The target is the oligoribonuclease NrnB/cAMP/cGMP phosphodiesterase (DHH superfamily) from Cellvibrionaceae.

Target sequence, possibly a single domain: MNQQMNVQVYGGSIARMEGQVFASLYVGQHVENEAEQNAKGIEIMKVSCDEKVYEDMNASKYPFDAVISVRLKKAGGGKMGQHCVGIQVARPARETSKAS

Starting antibody Fv, numbered sequentially along each chain: VH: EVQLQESGPSLVKPSQTLSLTCSVTGDSGIIDFWSWIRKFPGNKLEYMGYINDDDDISYHPSLKSRISITRDTSKNQYYLQLNSVTTEDTATYYCARDLGKYWGQGTSVTVSS VL: DIVLTQSPATLSVTPGDSVSLSCRASQSVSNYLHWYQQKSHESPRLLIKYATQSMSGIPSRFSGSGSGTDFTLSINSVETEDFGMYFCQQINKAPATFGGGTKLEIK

Modelled complex:
């Protein structure tokens, strides 16, 4: 159901309207097979997200690396889109301090 | 730069359906909401409703039984349909984007027999 | 519906004056209130969002304040291009509603 994606997070936005909250992330991934896709560099995407995901962004510096959890949802124009329900920001130097 | 232009009839008879189109150039790239707002004679503004990129829709309760806001992203157009109009629907109609950040120039609609 | 009452209905001033426009809500709208300007023969222009946040490109002489039920749009040293209508809008509860407007006119 939920899929995880490795992304660079460039920022986010939030708007409130009539008691509803609309939040999004701006993320990037390197383009795979640049010649085949007729593209170079980093593909930038706007991904809708839960308010909690927006609020949980706590990086001191942008962009930052993260793993986001997304689910499929209906998007405009009859397309399938993704909605971010969770974010795990890469930890500083203590990331491997677990008993593993 | 985002630019919006309303189009449609300037005169509609009572009991008919008012149909308006909002044509858009440019893209805000933030949170995309498409709204219809009308201004009655006497400078009274009414927020009629919105549709967003995820097809979330909200309508003013007094209009809910006769309003439809739709879109065609392949044409970059947004539509207002208001059924069973009366003279009370005479107003200038605006489309707006991003919760009122960008507005069209407005189109005047008179409902008269 | 949340009723927004704007006062005064008309405000006559000389360029260079500083003015305050009031918007009062019938119930709390927190900070979910916007201010728009509409000059003659133009479309509305968003000046201030969320009570206090100026939009890009808006002159610094415009500022917003307030929360809950009482809100103010301040214009320091009014310029001739500032004359026109000013509307507040609440977006806290459906349906979003507008105030009746304040006309800012030359004395």
């Amino acid at each position: 159901m939920n899929q995880q994606m490795n992304v660079q997070v460039y920022g986010g936005s939030i708007a409130r309207m009539e008691g509803q909250v609309f939040a999004s992330l701006y993320v990037g991934q390197h383009v795979e097979n640049e010649a085949e896709q007729n593209a170079k560099g980093i593909e930038i995407m706007k991904v809708s997200c839960d308010e909690k995901v927006y609020e949980d962004m706590n990086a001191s510096k942008y962009p930052f690396d993260a793993v986001i959890s997304v689910r499929l949802k209906k998007a405009g124009g009859g397309k399938m889109g993704q909605h971010c329900v969770g974010i795990q920001v890469a930890r500083p130097a203590r990331e491997t301090s677990k008993a593993s | 730069e985002v630019q919006l232009q309303e189009s449609g009839p300037s005169l509609v008879k009572p009991s008919q359906t008012l149909s308006l189109t909002c044509s858009v150039t440019g893209d805000s790239g933030i949170i995309d909401f498409w709204s219809w707002i009308r201004k009655f004679p006497g400078n009274k503004l009414e927020y009629m409703g919105y549709i967003n990129d995820d097809d979330d829709i909200s309508y003013h309760p007094s209009l809910k039984s006769r309003i439809s806001i739709t879109r065609d992203t392949s044409k970059n157009q947004y539509y207002l349909q208001l059924n069973s109009v009366t003279t009370e629907d005479t107003a200038t109609y605006y489309c707006a984007r991003d919760l009122g950040k960008y507005w069209g120039q407005g189109t005047s609609v008179t409902v008269s027999s | 519906d949340i009723v927004l009452t704007q006062s005064p209905a008309t405000l006559s001033v000389t360029p260079g004056d500083s003015v305050s426009l009031s918007c009062r809500a019938s119930q709390s709208v927190s900070n979910y209130l916007h201010w728009y300007q509409q000059k003659s023969h133009e479309s509305p222009r968003l000046l201030i969002k969320y009570a206090t946040q100026s939009m890009s490109g808006i002159p610094s002489r415009f500022s917003g304040s307030g929360s809950g039920t009482d809100f103010t749009l301040s214009i320091n040293s009014v310029e001739t291009e500032d004359f026109g209508m000013y509307f507040c809008q609440q977006i806290n509860k459906a349906p979003a509603t507008f105030g009746g407007g304040t006309k800012l006119e030359i004395k």

Every structure and binding outcome here is predicted by computation, not measured.

## Design 1: heavy-chain 32 and 33

Upon heavy-chain Asp32Gln/Phe33Val, modeling suggests that the binder loses affinity. In the starting design, Asp32 grazes target Lys46 and Phe33 rests against target Phe22. The edited complex cannot be placed reliably, so no new contacts explain the loss. The starting design remains the current lead.

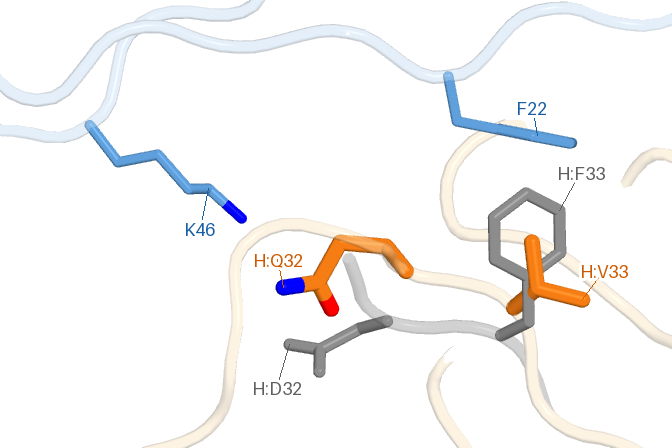
Heavy-chain Asp32Gln/Phe33Val near target Phe22 and Lys46, with old side chains gray, new ones orange and target residues blue. The close-ups each come from a single predicted structure, whose polar contacts are dashed; the discussion ignores those that don't recur across predictions.

## Design 2: heavy-chain 30 and 55

Here heavy-chain Ile30Phe/Asp55Glu is examined, and predicted binding is essentially unaffected. Ile30 only brushes target Tyr26, and Asp55 target Gly76. Their larger replacements pack against these same residues, but the closer contact brings no clear benefit, and the edits are set aside.

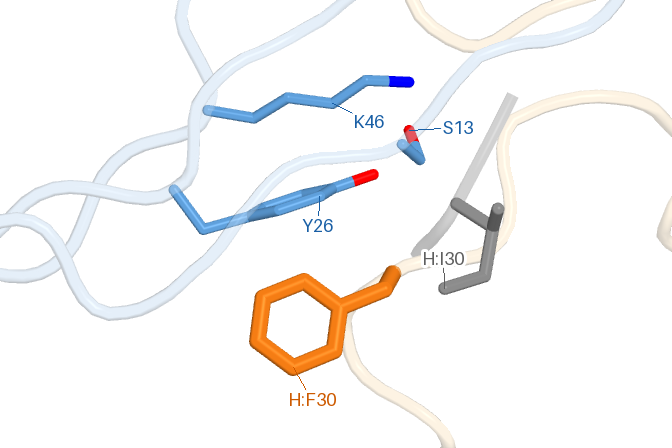
Heavy-chain Ile30Phe with target Ser13, Tyr26 and Lys46.

## Design 3: heavy-chain 30, 32 and 55

If the binder undergoes heavy-chain Ile30Phe/Asp32Gln/Asp55Glu, its complex is expected to form about as readily as the current lead's. Phe30 lies against target Ser13 and Tyr26, and Glu55 against target Gly76. Gln32 trades a faint contact with target Lys46 for a hydrogen bond to target Ser13. Since only this edit differs from design 2, glutamine appears to add little in this setting. The lead stands.

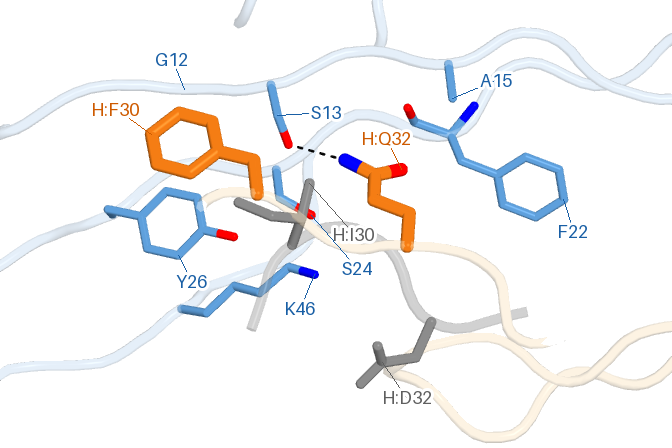
Heavy-chain Ile30Phe/Asp32Gln with nearby target residues, including Ser13, Tyr26 and Lys46.

## Design 4: heavy-chain 30 and 33, light-chain 91

The binder bearing heavy-chain Ile30Asn/Phe33Tyr and light-chain Ile91Leu is predicted to stick less well than the current lead. Beforehand, Ile30 grazes target Tyr26, Phe33 meets target Phe22, and Ile91 packs against target Met17 while bonding backbone to backbone with target Glu18. No dependable arrangement emerges afterward, leaving the cause unresolved. The edits are dropped.

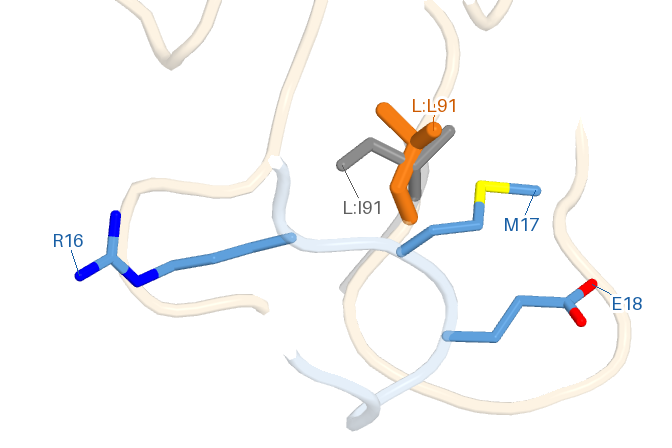
Light-chain Ile91Leu with target Arg16, Met17 and Glu18.

## Design 5: heavy-chain 33 and 57

Introduced into this binder, heavy-chain Phe33Val/Ile57Thr is a predicted improvement. Valine keeps the contact with target Phe22. Heavy-chain Leu99 now reaches that ring too, and heavy-chain Tyr50 shifts to it from target Met17. The smaller side chain may let its neighbors close around Phe22. Position 57 has no steady target contact before or after, though its contribution cannot be excluded. This design becomes the current lead.

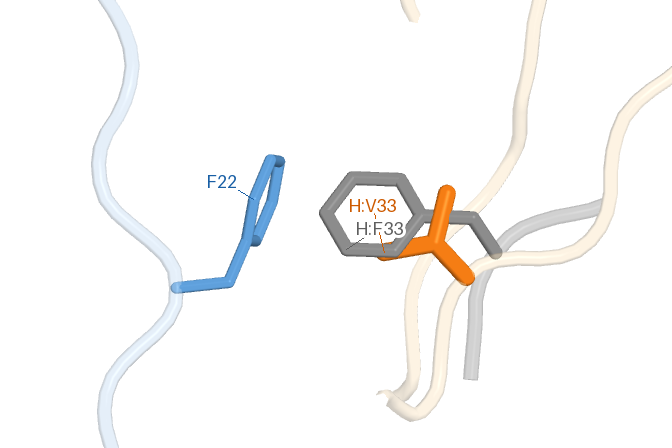
Heavy-chain Phe33Val with target Phe22.

## Design 6: heavy-chain 31, 32 and 55

The heavy-chain Ile31Gly/Asp32Gln/Asp55Glu variant, set against the current lead, is computed to be a stronger binder. Ile31 had covered target Ala15 and Phe22, while Asp32 formed a salt bridge with target Lys46. Now the Gly31 backbone bonds to Lys46, and Gln32 packs against target Ala15, Phe22 and Ala23. It also hydrogen-bonds to target Ser24 and to both the side chain and backbone of target Ser13.

The loop's backbone makes new bonds as well: heavy-chain Gly29 to target Tyr26 and Lys46, and heavy-chain Ile30 to Ser13 in place of Lys46. Glu55 still contacts target Gly76, without Asp55's bond to target Gly77. Heavy-chain Leu99 leaves Phe22, and light-chain Tyr50 loses its bond to the target Arg16 backbone.

Glycine plausibly frees room and flexibility for glutamine to settle in, which could explain why Asp32Gln brought no gain in designs 1 and 3. No edit is isolated here, and all three carry forward.

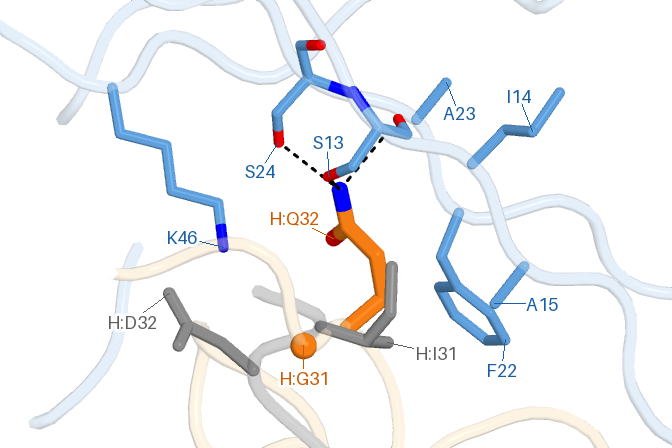
Heavy-chain Ile31Gly/Asp32Gln with target residues including Ser13, Ala15, Phe22, Ser24 and Lys46.

## Design 7: heavy-chain 32, 33 and 53

Upon heavy-chain Gln32Asn/Val33Trp/Asp53Lys, modeling suggests that affinity falls. The shorter Asn32 keeps only target Phe22. Lys53 also lies against Phe22, giving up Asp53's salt bridge to target Lys46. Trp33 extends beyond valine's partners, target Met17 and Phe22, to Ala15, Arg16 and Gln20, but the backbone bonds of heavy-chain Gly29 and Ile30 disappear. The wider packing seems not to repay the lost polar contacts, and the current lead is kept.

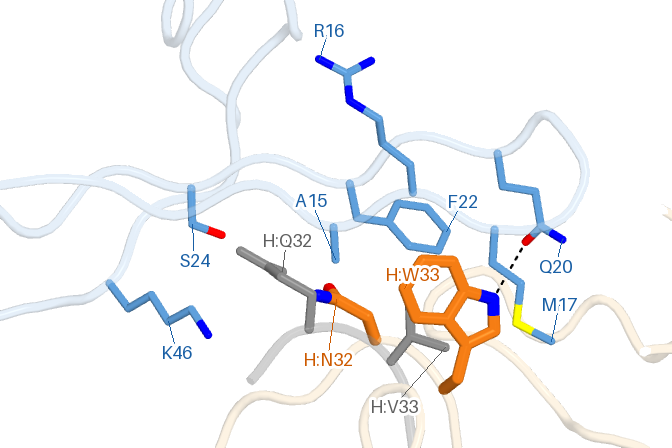
Heavy-chain Gln32Asn/Val33Trp with target residues including Ala15, Met17, Gln20 and Phe22.

## Design 8: heavy-chain 32, light-chain 96

Here heavy-chain Gln32Asn with light-chain Ala96His is examined. Predicted binding is greatly diminished, and the complex has no trustworthy geometry. Asparagine may be too short for Gln32's bonds to target Ser13 and Ser24, while histidine may crowd target Glu18, which Ala96 packs against and binds through its backbone. Neither explanation can be checked, and neither edit is kept.

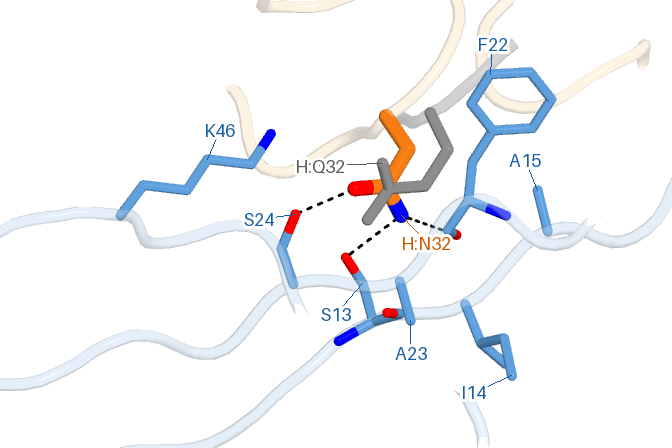
Heavy-chain Gln32Asn with target residues including Ser13, Phe22 and Ser24.

## Design 9: heavy-chain 30 and 99

If the binder undergoes heavy-chain Ile30Phe/Leu99Glu, the complex is expected to form more readily. Phe30 preserves isoleucine's backbone bond to target Ser13 and its contact with target Tyr26, and adds packing on Ser13. Leu99 had no steady partner, whereas Glu99 skims target Ile14, Ala15 and Arg16. Its negative charge may suit the arginine, although no salt bridge appears. Ile30Phe came without a gain in designs 2 and 3, so the benefit may reflect Glu99, the reshaped loop or both. This design becomes the current lead.

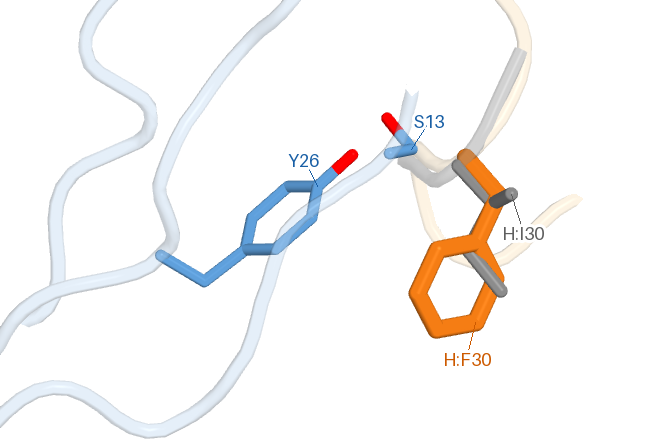
Heavy-chain Ile30Phe with target Ser13 and Tyr26.

## Design 10: heavy-chain 32 and 98, light-chain 92

The binder bearing heavy-chain Gln32Asp/Asp98Asn and light-chain Asn92Gly is predicted to hold the target less well. Asn98 retains packing on target Ala15, and Gly92 the backbone bond with target Gly19. Asp32 bonds to both target serines and gains a salt bridge with target Lys46, but loses target Ala15, Ala23 and the Ser13 backbone. Heavy-chain Phe30 also loses its bond to Ser13. Fit may matter more here than charge pairing. The lead is unchanged.

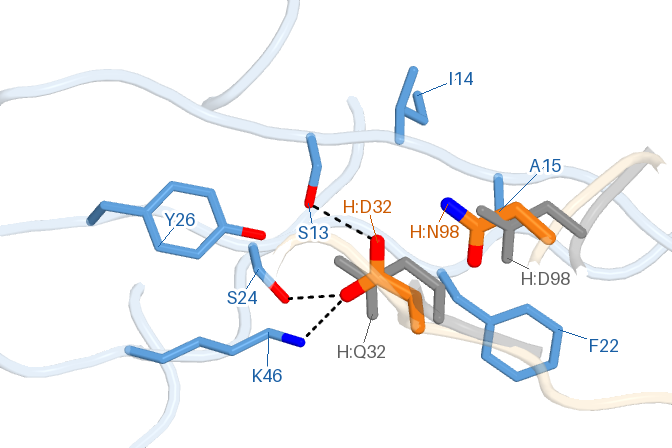
Heavy-chain Gln32Asp/Asp98Asn with target residues including Ser13, Ala15, Ser24 and Lys46.

## Design 11: heavy-chain 32 and 50

Introduced into the current lead, heavy-chain Gln32Lys/Tyr50His is a predicted setback. Lys32 keeps glutamine's packing and the bond to target Ser24, but no longer bonds to target Ser13 and brings a positive charge near target Lys46. His50 holds target Met17 but loses target Phe22. Either edit could be costly, despite a new bond from heavy-chain Glu99 to the target Arg16 backbone. Both are discarded.

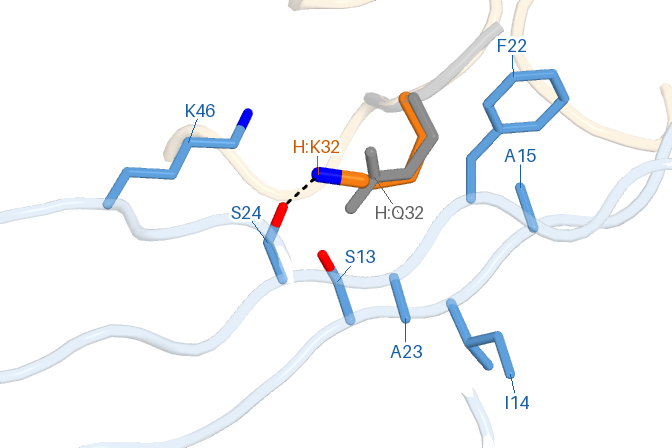
Heavy-chain Gln32Lys with target residues including Ser13, Ser24 and Lys46.

## Design 12: heavy-chain 32, light-chain 95

The variant with heavy-chain Gln32Met and light-chain Pro95Tyr is computed to be a weaker binder than the current lead. Methionine covers target Ala15, Phe22, Ala23 and Ser24 but makes none of glutamine's hydrogen bonds, suggesting that filling the space is not enough. Tyr95, like proline, only grazes target Glu18. Heavy-chain Tyr47 also loses its packing on Glu18, and light-chain Tyr32 on target Arg16. The edits are not adopted.

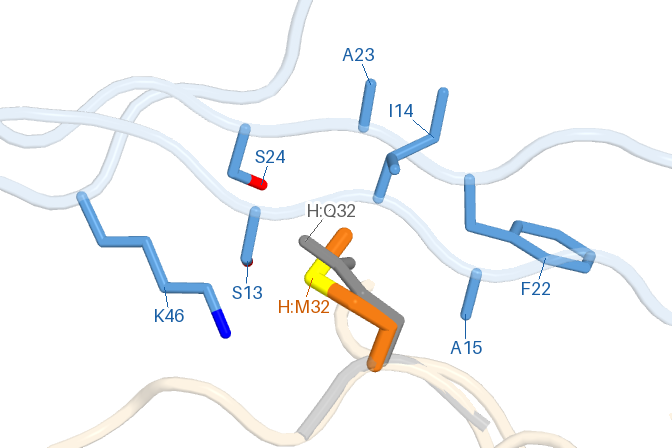
Heavy-chain Gln32Met with target residues including Ser13, Ala15, Phe22 and Ser24.

## Design 13: heavy-chain 54, light-chain 91 and 94

Upon heavy-chain Asp54Asn and light-chain Ile91Leu/Ala94Asp, modeling suggests a large loss of affinity. Asn54 keeps the backbone bond with target Gly76 but forfeits the salt bridge to target Lys73 and packing on target Ala75. Leu91 retains target Met17 and its backbone bonds, yet loses target Arg16. Asp94 puts a negative charge against target Glu18, where alanine simply packed. Lost attraction and added repulsion probably compound each other. The current lead stays.

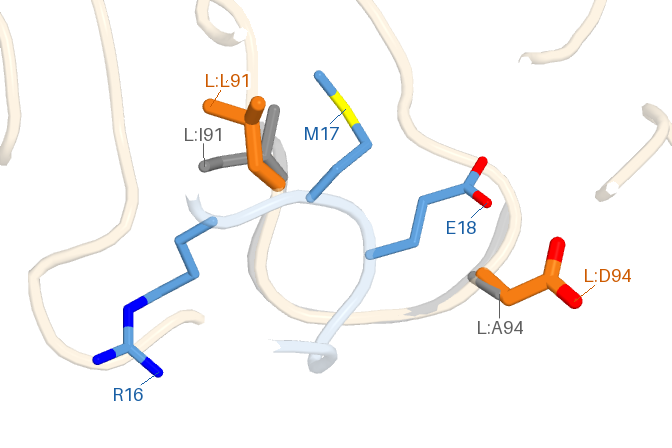
Light-chain Ile91Leu/Ala94Asp with target Arg16, Met17 and Glu18.

## Design 14: heavy-chain 55, light-chain 95

Here heavy-chain Glu55Ser with light-chain Pro95Ile is examined, and predicted binding is reduced. The short serine scarcely reaches target Gly76, against which glutamate packed. Ile95 remains at the fringe of target Glu18, though removing proline could loosen its loop. The Glu99 bond of design 11 appears here, as in designs 12 and 13, again without an overall gain. The lead is retained.

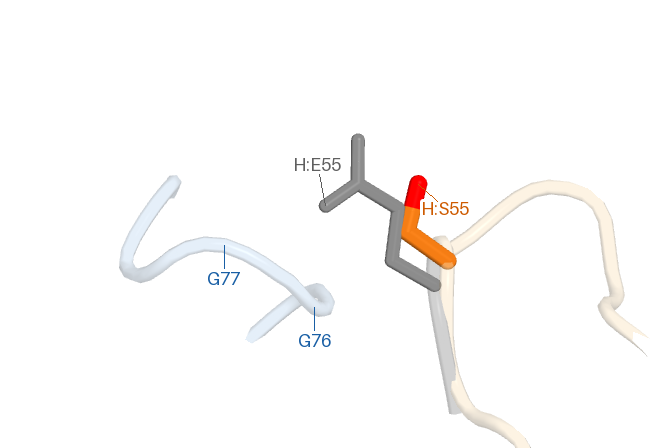
Heavy-chain Glu55Ser with target Gly76 and Gly77.

## Design 15: heavy-chain 35, light-chain 91

If the binder undergoes heavy-chain Ser35Phe and light-chain Ile91Met, the complex is expected to form far less readily. Phe35 presses on target Met17, which serine only brushed, while heavy-chain Tyr50 loses that contact, a possible sign of crowding. Met91 keeps Met17 and the backbone bonds to target Glu18 and Gly19 but, like leucine, loses target Arg16. The edits are left out.

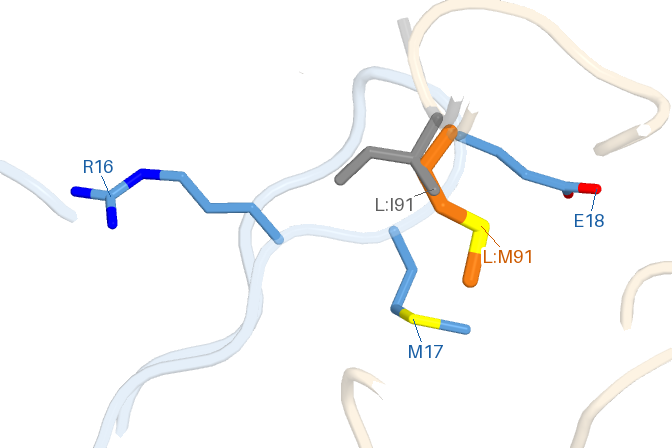
Light-chain Ile91Met with target Arg16, Met17 and Glu18.

## What the target favors

Design 9 is the best overall, with a confidently modeled interface and far better predicted binding than the start. It carries heavy-chain Ile30Phe/Ile31Gly/Asp32Gln/Phe33Val/Asp55Glu/Ile57Thr/Leu99Glu and an unchanged light chain.

Final sequence: VH: EVQLQESGPSLVKPSQTLSLTCSVTGDSGFGQVWSWIRKFPGNKLEYMGYINDDEDTSYHPSLKSRISITRDTSKNQYYLQLNSVTTEDTATYYCARDEGKYWGQGTSVTVSS VL: DIVLTQSPATLSVTPGDSVSLSCRASQSVSNYLHWYQQKSHESPRLLIKYATQSMSGIPSRFSGSGSGTDFTLSINSVETEDFGMYFCQQINKAPATFGGGTKLEIK

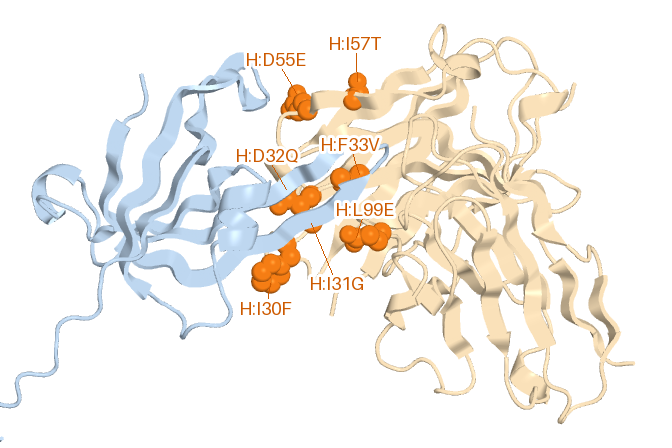
The final complex, with the target pale blue, the binder pale orange and side chains that differ from the start as orange spheres.

The predictions favor a first heavy-chain binding loop whose backbone bonds to target Ser13, Tyr26 and Lys46, with phenylalanine at 30 and glycine at 31. Position 32 suits glutamine, which is neutral, long enough to pack on target Ala15, Phe22 and Ala23, and able to bond with target Ser13 and Ser24. Target Met17 and Phe22 are best served by compact heavy-chain Val33 alongside aromatic Tyr50, with Tyr47 also on Met17.

Acidic heavy-chain Asp53 and Asp54 complement target Lys46 and Lys73, and Glu55 reaches target Gly76. In the light chain, branched Ile91 spans target Arg16 and Met17, and Tyr32 and Tyr50 pack on Arg16. The backbones of light-chain 91, 92 and 96 hold the target's Glu18–Gly19 loop, with small alanines at 94 and 96 against Glu18.

The predictions disfavor positive charge near target Lys46, negative charge against target Glu18, removal of the lysine salt bridges, and added bulk around Met17 and Glu18. Because every design combines edits, these preferences are inferences, best supported at heavy-chain 32, where every design that replaces the seated glutamine is predicted to bind worse.